A nanobody against Enhancer of rudimentary homolog

The surface that this nanobody covers on Enhancer of rudimentary homolog is made of short stretches of helix, an adjoining loop and the end of the chain. It offers hydrophobic side chains to pack against, glutamates along one side, and loop backbone available for hydrogen bonding.

Target sequence: MSHTILLVQPTKRPEGRTYTDYESVNGCMEGVCKLYEEHWKRMNPNSPSITYNISQLCDFIDDVADLSCFVYQADTQTYQPYNKDWIKEKIDMLLC

Starting nanobody: QVQLVESGGGLVQAGGSLRLSCAASGRPSGTFARGWFRQAQGKEREFVATIRLIGGTTYYTNSVKGRFTISRDDATNTVYLQMNSLKPEDTAIYYCAASLRLSPDGPQRPEDYDYWGQGTQVTVSS

Folding the sequences together gives this model.
Amino acid sequence: MSHTILLVQPTKRPEGRTYTDYESVNGCMEGVCKLYEEHWKRMNPNSPSITYNISQLCDFIDDVADLSCFVYQADTQTYQPYNKDWIKEKIDMLLC
Amino acid sequence: QVQLVESGGGLVQAGGSLRLSCAASGRPSGTFARGWFRQAQGKEREFVATIRLIGGTTYYTNSVKGRFTISRDDATNTVYLQMNSLKPEDTAIYYCAASLRLSPDGPQRPEDYDYWGQGTQVTVSS
Repeated sequence: MSHTILLVQPTKRPEGRTYTDYESVNGCMEGVCKLYEEHWKRMNPNSPSITYNISQLCDFIDDVADLSCFVYQADTQTYQPYNKDWIKEKIDMLLC
Repeated sequence: QVQLVESGGGLVQAGGSLRLSCAASGRPSGTFARGWFRQAQGKEREFVATIRLIGGTTYYTNSVKGRFTISRDDATNTVYLQMNSLKPEDTAIYYCAASLRLSPDGPQRPEDYDYWGQGTQVTVSS
């Protein structure tokens, strides 16, 4: 269980930046999935259903202006920063 | 390709418990969700439970909430369905399934699932 902070800046506008705490990396990656789901619902409010695959999620991640996470390291008592590429790879690993 | 194998079915008295297992073999790259469906004789296959593999959020059909628990073991790539307080209407062939798709509610439709097991019979006697 590694406390994880997700930084999201949806567009180039820095006033839209948010930080969200999660109990774990797995929970944080679910938060990334939910971010896409919320985006989709906002863009398609009349759509009767939403299902998506890894390719659609990764395209969304690529389009977000800034997406990073900070993972607590118990052995050093520090937060390690990770970027979009790490996040995509981690999601892919969790699906194996 | 993914192969899913159910086990743990059988005959049990009403009020009893069973634990179903679904082992996955192969490398199911891109699997977002694992689920259980059931089909009683003469009826359509119906959703029972699903677990999202990222985050572990679970969803259940109303008739099993509070009685059934879906869980997974990442180390063995196995998904379980713990079935408690079993009723005769729970009698069915139980199928495990895996989806390459995700949705906010699961997914819960059979057409959303890409891989299926052969099924295991659960019979609950009164």

All structures and outcomes described here are predictions from models, and none has been checked by experiment. Residues are numbered sequentially along each chain, without an antibody numbering scheme.

In the starting model, F32 of the binder's CDR1 lay against target N53, I54, L57 and L95. In CDR2, binder I54 nestled among target M29, E30, C33, I91, L94 and L95, while binder R52 formed salt bridges with target E30 and E37. CDR3 residues 101 to 104 ran along the target loop from I50 to Y52. This design was the first running best.

The first variant, L100E/S103R, had lower predicted affinity than the starting design. In CDR3, L100 had grazed target Y52 and N53, and S103 had rested on T51. The variant could not be placed reliably on the target. Either new charge may have been poorly accommodated beside this uncharged stretch of loop.

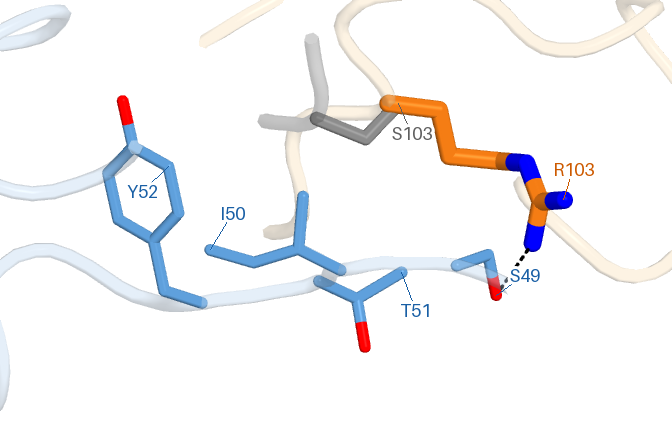
S103R beside target S49, I50, T51 and Y52, with the old side chain gray, the new one orange and the target's residues blue. These views use one predicted model apiece and draw its polar contacts as dashes; the text counts only contacts that most of the models share.

With S29M/R52H, computed binding went down sharply. S29 in CDR1 had only brushed target D92 and L95, whereas R52 had paired with E30 and E37. Histidine is shorter and mostly neutral, so it would hardly reproduce that pairing. With no dependable pose, however, the loss could not be assigned to either mutation.

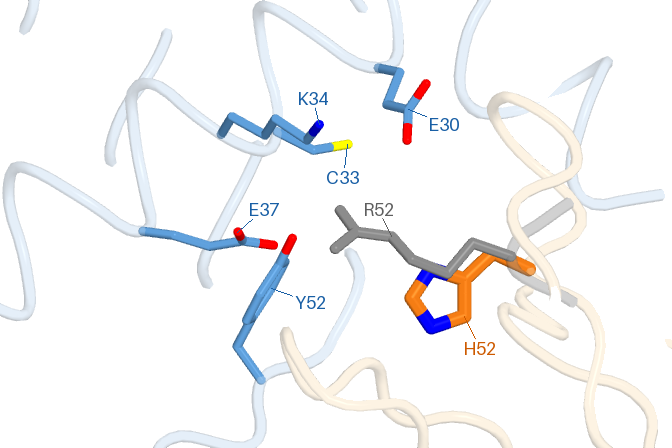
R52H with target E30, C33, K34, E37 and Y52.

L53P/P104L underperformed in silico. Binder L53 had made no consistent contact, and P104 had sat against target E37 and I50. No convincing pose emerged. Adding a proline to CDR2 and removing one from CDR3 could have altered the shape of either loop.

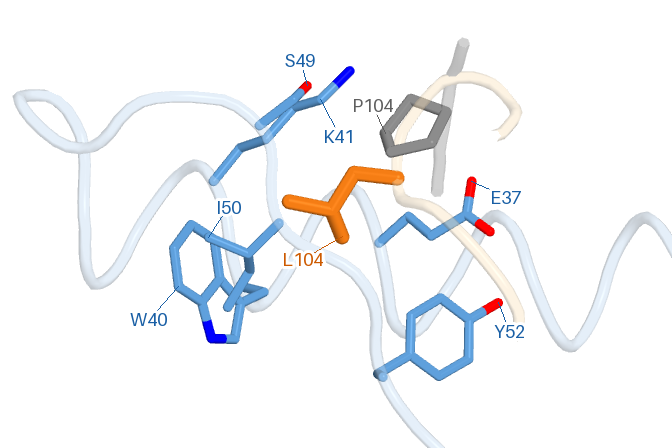
P104L with target residues including E37, W40, K41 and I50.

S29R/P104I left predicted affinity about the same, and the starting design remained the running best. R29 skimmed target D92 and L95 much as serine had. I104 kept the proline's contacts with E37 and I50 and also reached K41, while binder I54 and L102 lost their packing on target C33. These gains and losses may have cancelled.

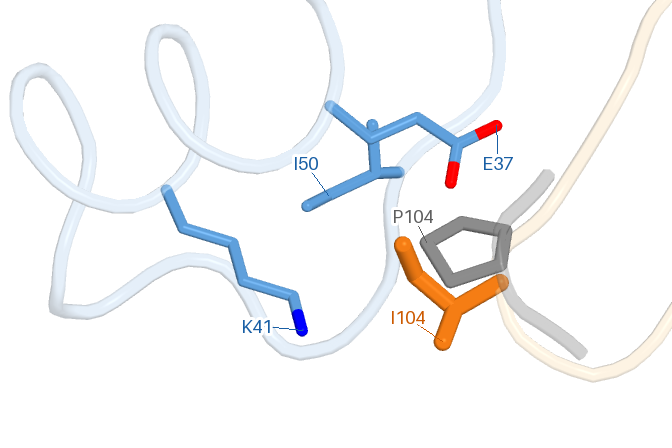
P104I with target E37, K41 and I50.

G30Y/T31S was expected to be a much weaker binder. Both original CDR1 residues had lightly touched target L95, and the variant had no trustworthy pose. A tyrosine in place of glycine may have crowded the end of the target chain or restricted the binder's backbone, though the serine could also have contributed.

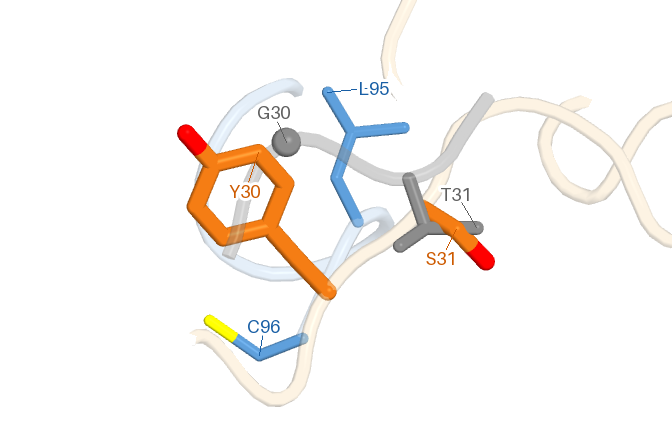
G30Y/T31S laid onto the earlier design's pose, near target L95 and C96.

For G55Q/L102P, predicted affinity was far lower. G55 in CDR2 had lain at the fringe of target N26 and E30. L102 had packed against C33 and Y52 and made a backbone-to-backbone hydrogen bond with Y52. Proline has no amide hydrogen to donate and could disrupt such a pairing, but the modelling gave no reliable pose in which to check this.

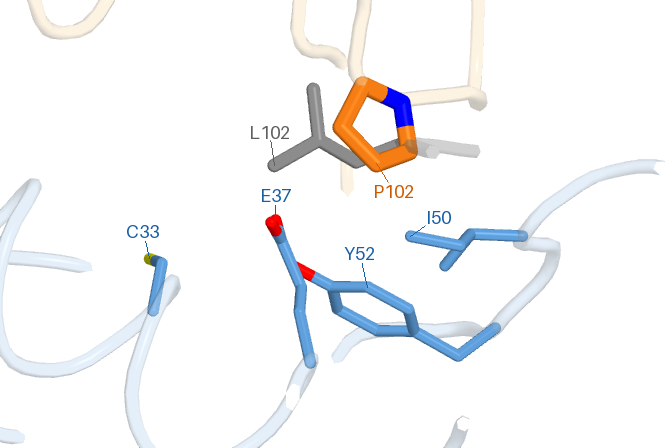
L102P with target C33, E37, I50 and Y52.

L102S/P104V outperformed the running best in silico by a wide margin and replaced it. S102 gave up the leucine's contact with target C33, kept the backbone bond and packing with Y52, and added another hydrogen bond to that residue. V104 lay on I50 but, unlike the proline, no longer packed on E37.

Elsewhere, binder P28 gained contact with target C96, F32 with Y52, and framework R72 with the backbone of L94. Binder T57 lost its hydrogen bond to target E30, and S103 its packing on T51. A small polar residue at 102 may have let the binder settle more snugly, although its effect was not separated from the valine's.

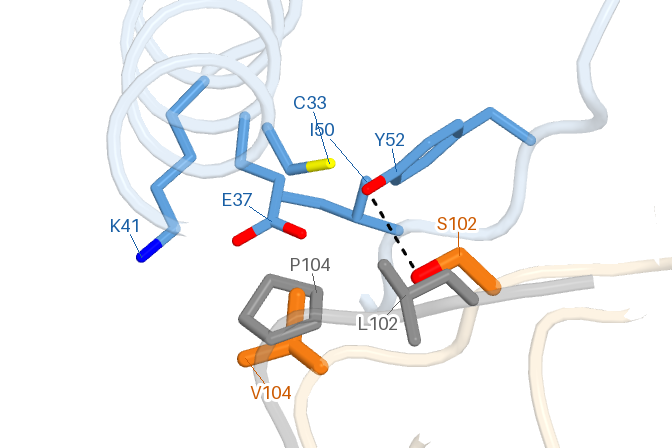
L102S/P104V with target C33, E37, K41, I50 and Y52.

Computed binding dropped steeply with I54A/G55M. Binder I54 had been packed among target M29, E30, C33, L94 and L95, with G55 just reaching E30. The variant found no well-defined pose. Alanine would probably leave that largely hydrophobic patch unfilled, and methionine would add bulk where there had been no side chain.

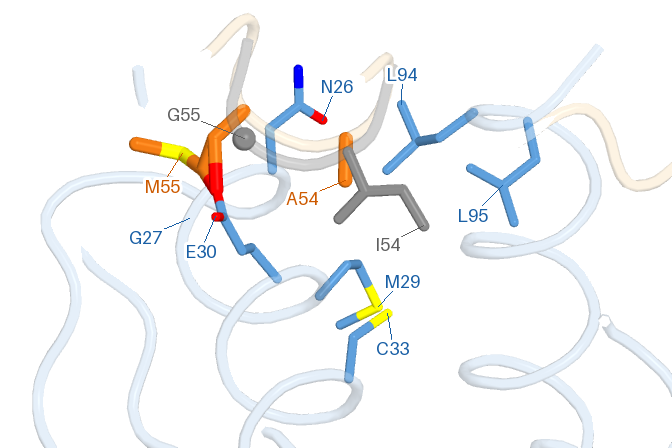
I54A/G55M with target residues including M29, E30, C33, L94 and L95.

T31I/Q108R had higher predicted affinity and became the running best. I31 kept the backbone hydrogen bond to target L95 that T31 had by then acquired, and position 108 in CDR3 made no steady contact as either glutamine or arginine. The contacts did not explain the gain.

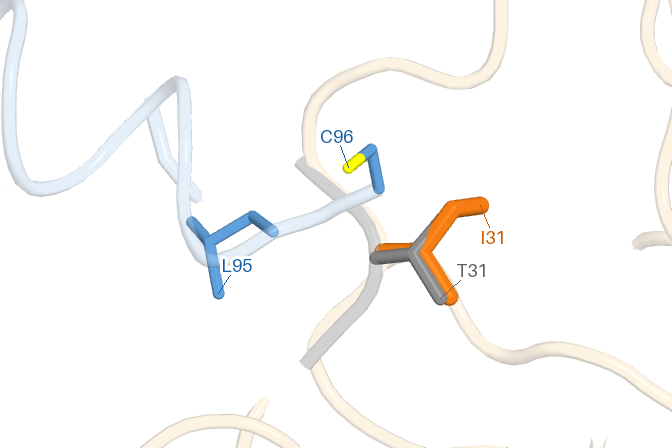
T31I with target L95 and C96.

I31P/S102L underperformed badly in silico. P31 lost the backbone bond to target L95, consistent with proline's inability to donate one. L102 kept the backbone pairing with Y52 and reached L95, but lacked the serine's additional hydrogen bond. The pose shifted, bringing binder R52 and T57 into polar contact with target E30 while P28 left C96 and F32 left Y52 and N53. The new contacts apparently did not compensate for the loosening of CDR1.

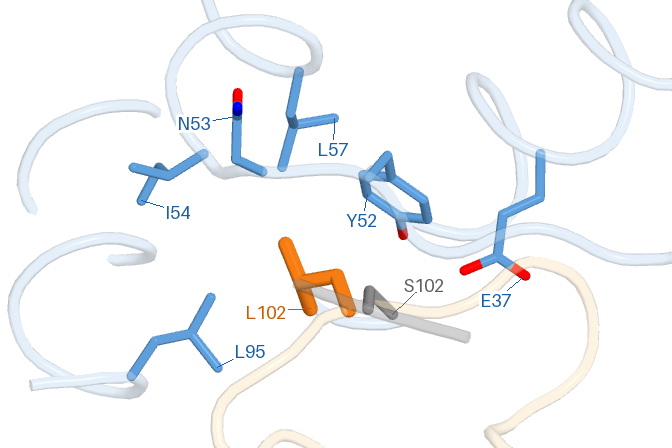
S102L with target residues including E37, Y52, N53 and L95.

F32V/I54V was also expected to be a far weaker binder. Binder F32 had covered target Y52, N53, I54 and L95, and binder I54 had covered E30, C33, L94 and L95. No reliable pose remained. Both replacements were hydrophobic but smaller, which suggests that volume mattered at one or both sites.

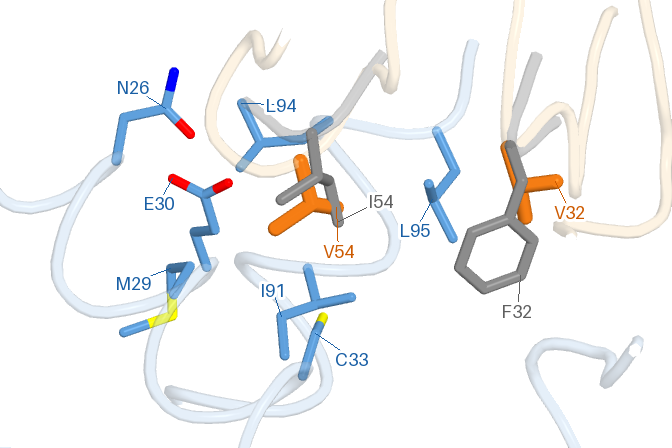
F32V/I54V with target residues including M29, C33, I91, L94 and L95.

With L100F/S102G, computed binding went down. F100 stayed at the margin of target Y52 and N53, so the ring added no real packing. G102 retained the backbone bond to Y52 but lost the serine's packing and extra hydrogen bond, a plausible cost. Binder T57 regained target E30 and V104 reached K41, while binder N77 lost contact with C96.

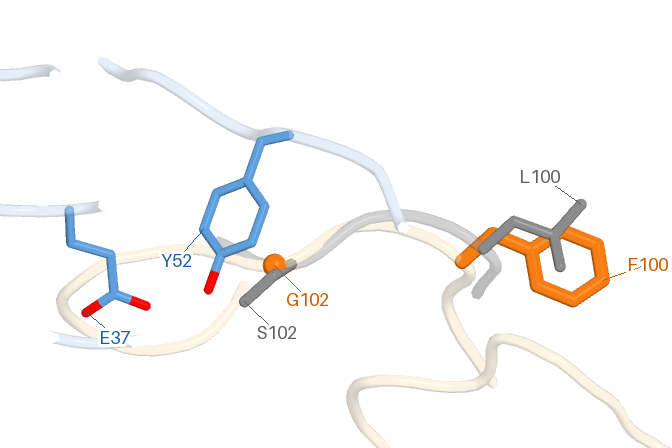
L100F/S102G with target E37 and Y52.

Predicted affinity was lower for R101F/S102I. F101 lay on target T51, as the arginine had, and also touched N53. I102 kept the packing and backbone bond with Y52 but had no hydroxyl, which may have outweighed the ring's added contact. Binder R34 took over from R72 in bonding to the backbone of target C96, and V104 lost a contact with E37.

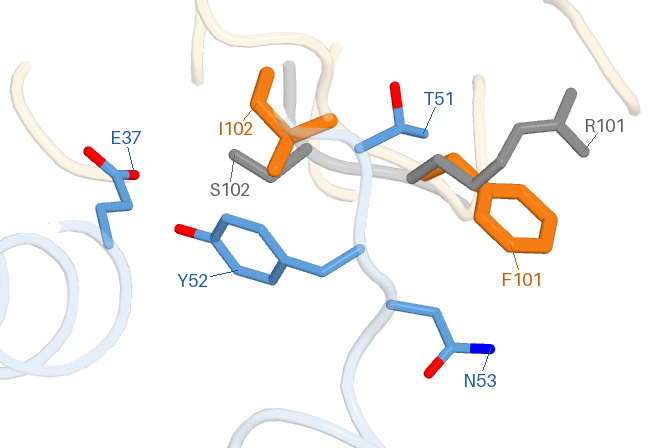
R101F/S102I with target E37, T51, Y52 and N53.

G30D/S102L sent computed binding a long way down. G30 had made a backbone hydrogen bond to target L95, whereas D30 merely brushed C96. L102 again reached L95 and lacked the extra bond to Y52. The pose shifted, with binder R52 and T57 engaging target E30 as P28, I31 and F32 lost their respective contacts with C96, L95 and Y52. The resemblance to I31P/S102L pointed to the shared leucine, although both variants also changed CDR1.

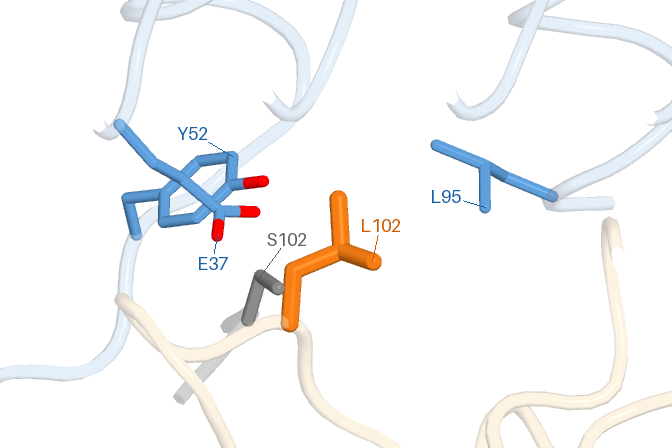
S102L with target E37, Y52 and L95.

R52D/S103F was expected to be a stronger binder and took over as the running best. D52 lost the arginine's salt bridge to target E37 and made no stable contact. F103 packed on T51, which the serine had only grazed. Binder S102 gained a backbone hydrogen bond to T51, R101 moved from T51 to Y52, and R34 bonded to the backbone of C96 as R72 and N77 let go of it. A closer fit along the target loop may have accounted for the gain, and the salt bridge was evidently dispensable in this setting.

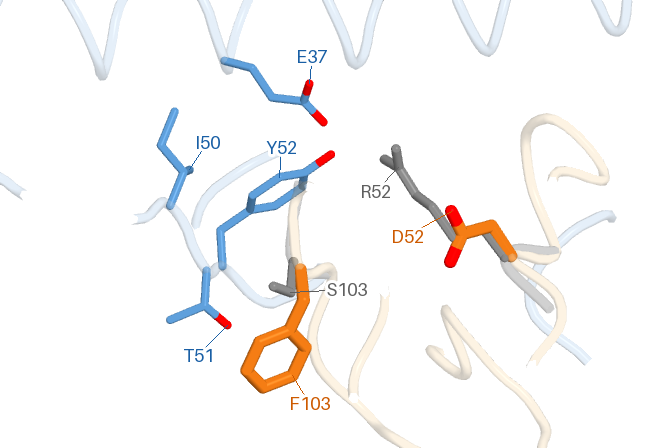
R52D/S103F with target E37, I50, T51 and Y52.

F103S/V104I underperformed the running best in silico. S103 returned to glancing contact with target I50 and T51, and S102 lost its backbone bond to T51. I104 still packed on I50 but lacked the backbone hydrogen bond that V104 had made there. Since isoleucine at 104 had appeared earlier without a net penalty, the missing ring was a reasonable suspect, though unproven.

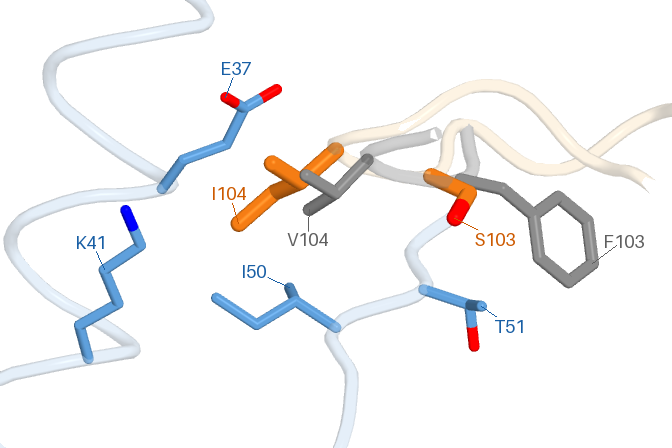
F103S/V104I with target E37, K41, I50 and T51.

S29Y/R34Y gave a much lower predicted affinity. In the running best, binder S29 had hydrogen-bonded to target D92, and R34 to the backbone of C96. The variant could not be positioned with any certainty. The rigid rings may have been unable to reproduce those polar contacts at the end of the target chain.

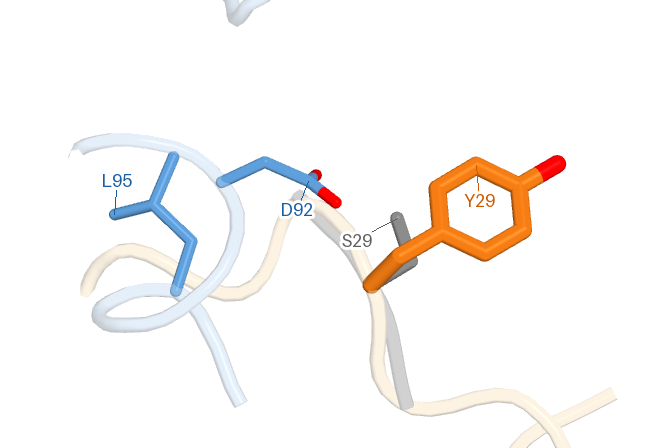
S29Y laid onto the earlier design's pose, near target D92 and L95.

With G55V/L100M, computed binding fell heavily. V55 packed on target E30, which glycine had scarcely reached, and M100 skimmed target Y52, N53 and I54 as leucine had. The contacts did not account for the loss. CDR2 may need glycine's backbone freedom here, since every variant replacing G55 fared poorly, though each carried another mutation.

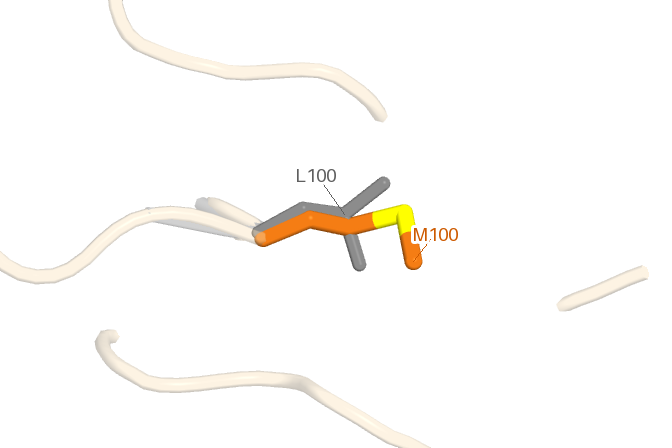
L100M, with no target residue close enough to be drawn.

The best design overall was the one that emerged from R52D/S103F, carrying T31I/R52D/L102S/S103F/P104V/Q108R relative to the start. Its predicted affinity was far higher than the starting design's, and its interface was modelled with confidence.

Final nanobody: QVQLVESGGGLVQAGGSLRLSCAASGRPSGIFARGWFRQAQGKEREFVATIDLIGGTTYYTNSVKGRFTISRDDATNTVYLQMNSLKPEDTAIYYCAASLRSFVDGPRRPEDYDYWGQGTQVTVSS

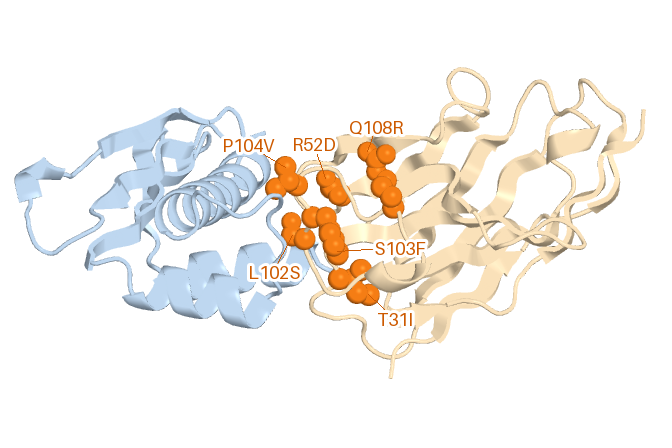
The whole final complex, with the target pale blue, the binder pale orange and the side chains that differ from the start as orange spheres.

The predictions favored a binder that holds both the target's I50 to Y52 loop and the end of its chain, with hydrophobic packing between them. Along the loop, they favored a small hydroxyl-bearing serine at binder 102 against target Y52, an aromatic ring at 103 on T51, and a compact valine at 104 pairing its backbone with I50, with R101 also resting on Y52. In the middle, they favored full-sized F32 and I54 on the binder, meeting at target L95. At the chain end, binder G30 and I31 bonded to the backbone of target L95, supported by P28 and R34 at C96, S29 at D92 and R72 at L94.

Because mutations came in pairs, these preferences remain inferences. The models argued against proline at binder 31 or 102, replacing the glycines at 30 and 55, shrinking 32 and 54, putting tyrosines at 29 and 34, and exchanging S102 for glycine or a larger hydrophobe. On this target they favored backbone pairing and well-fitted side chains over salt bridges to the glutamates.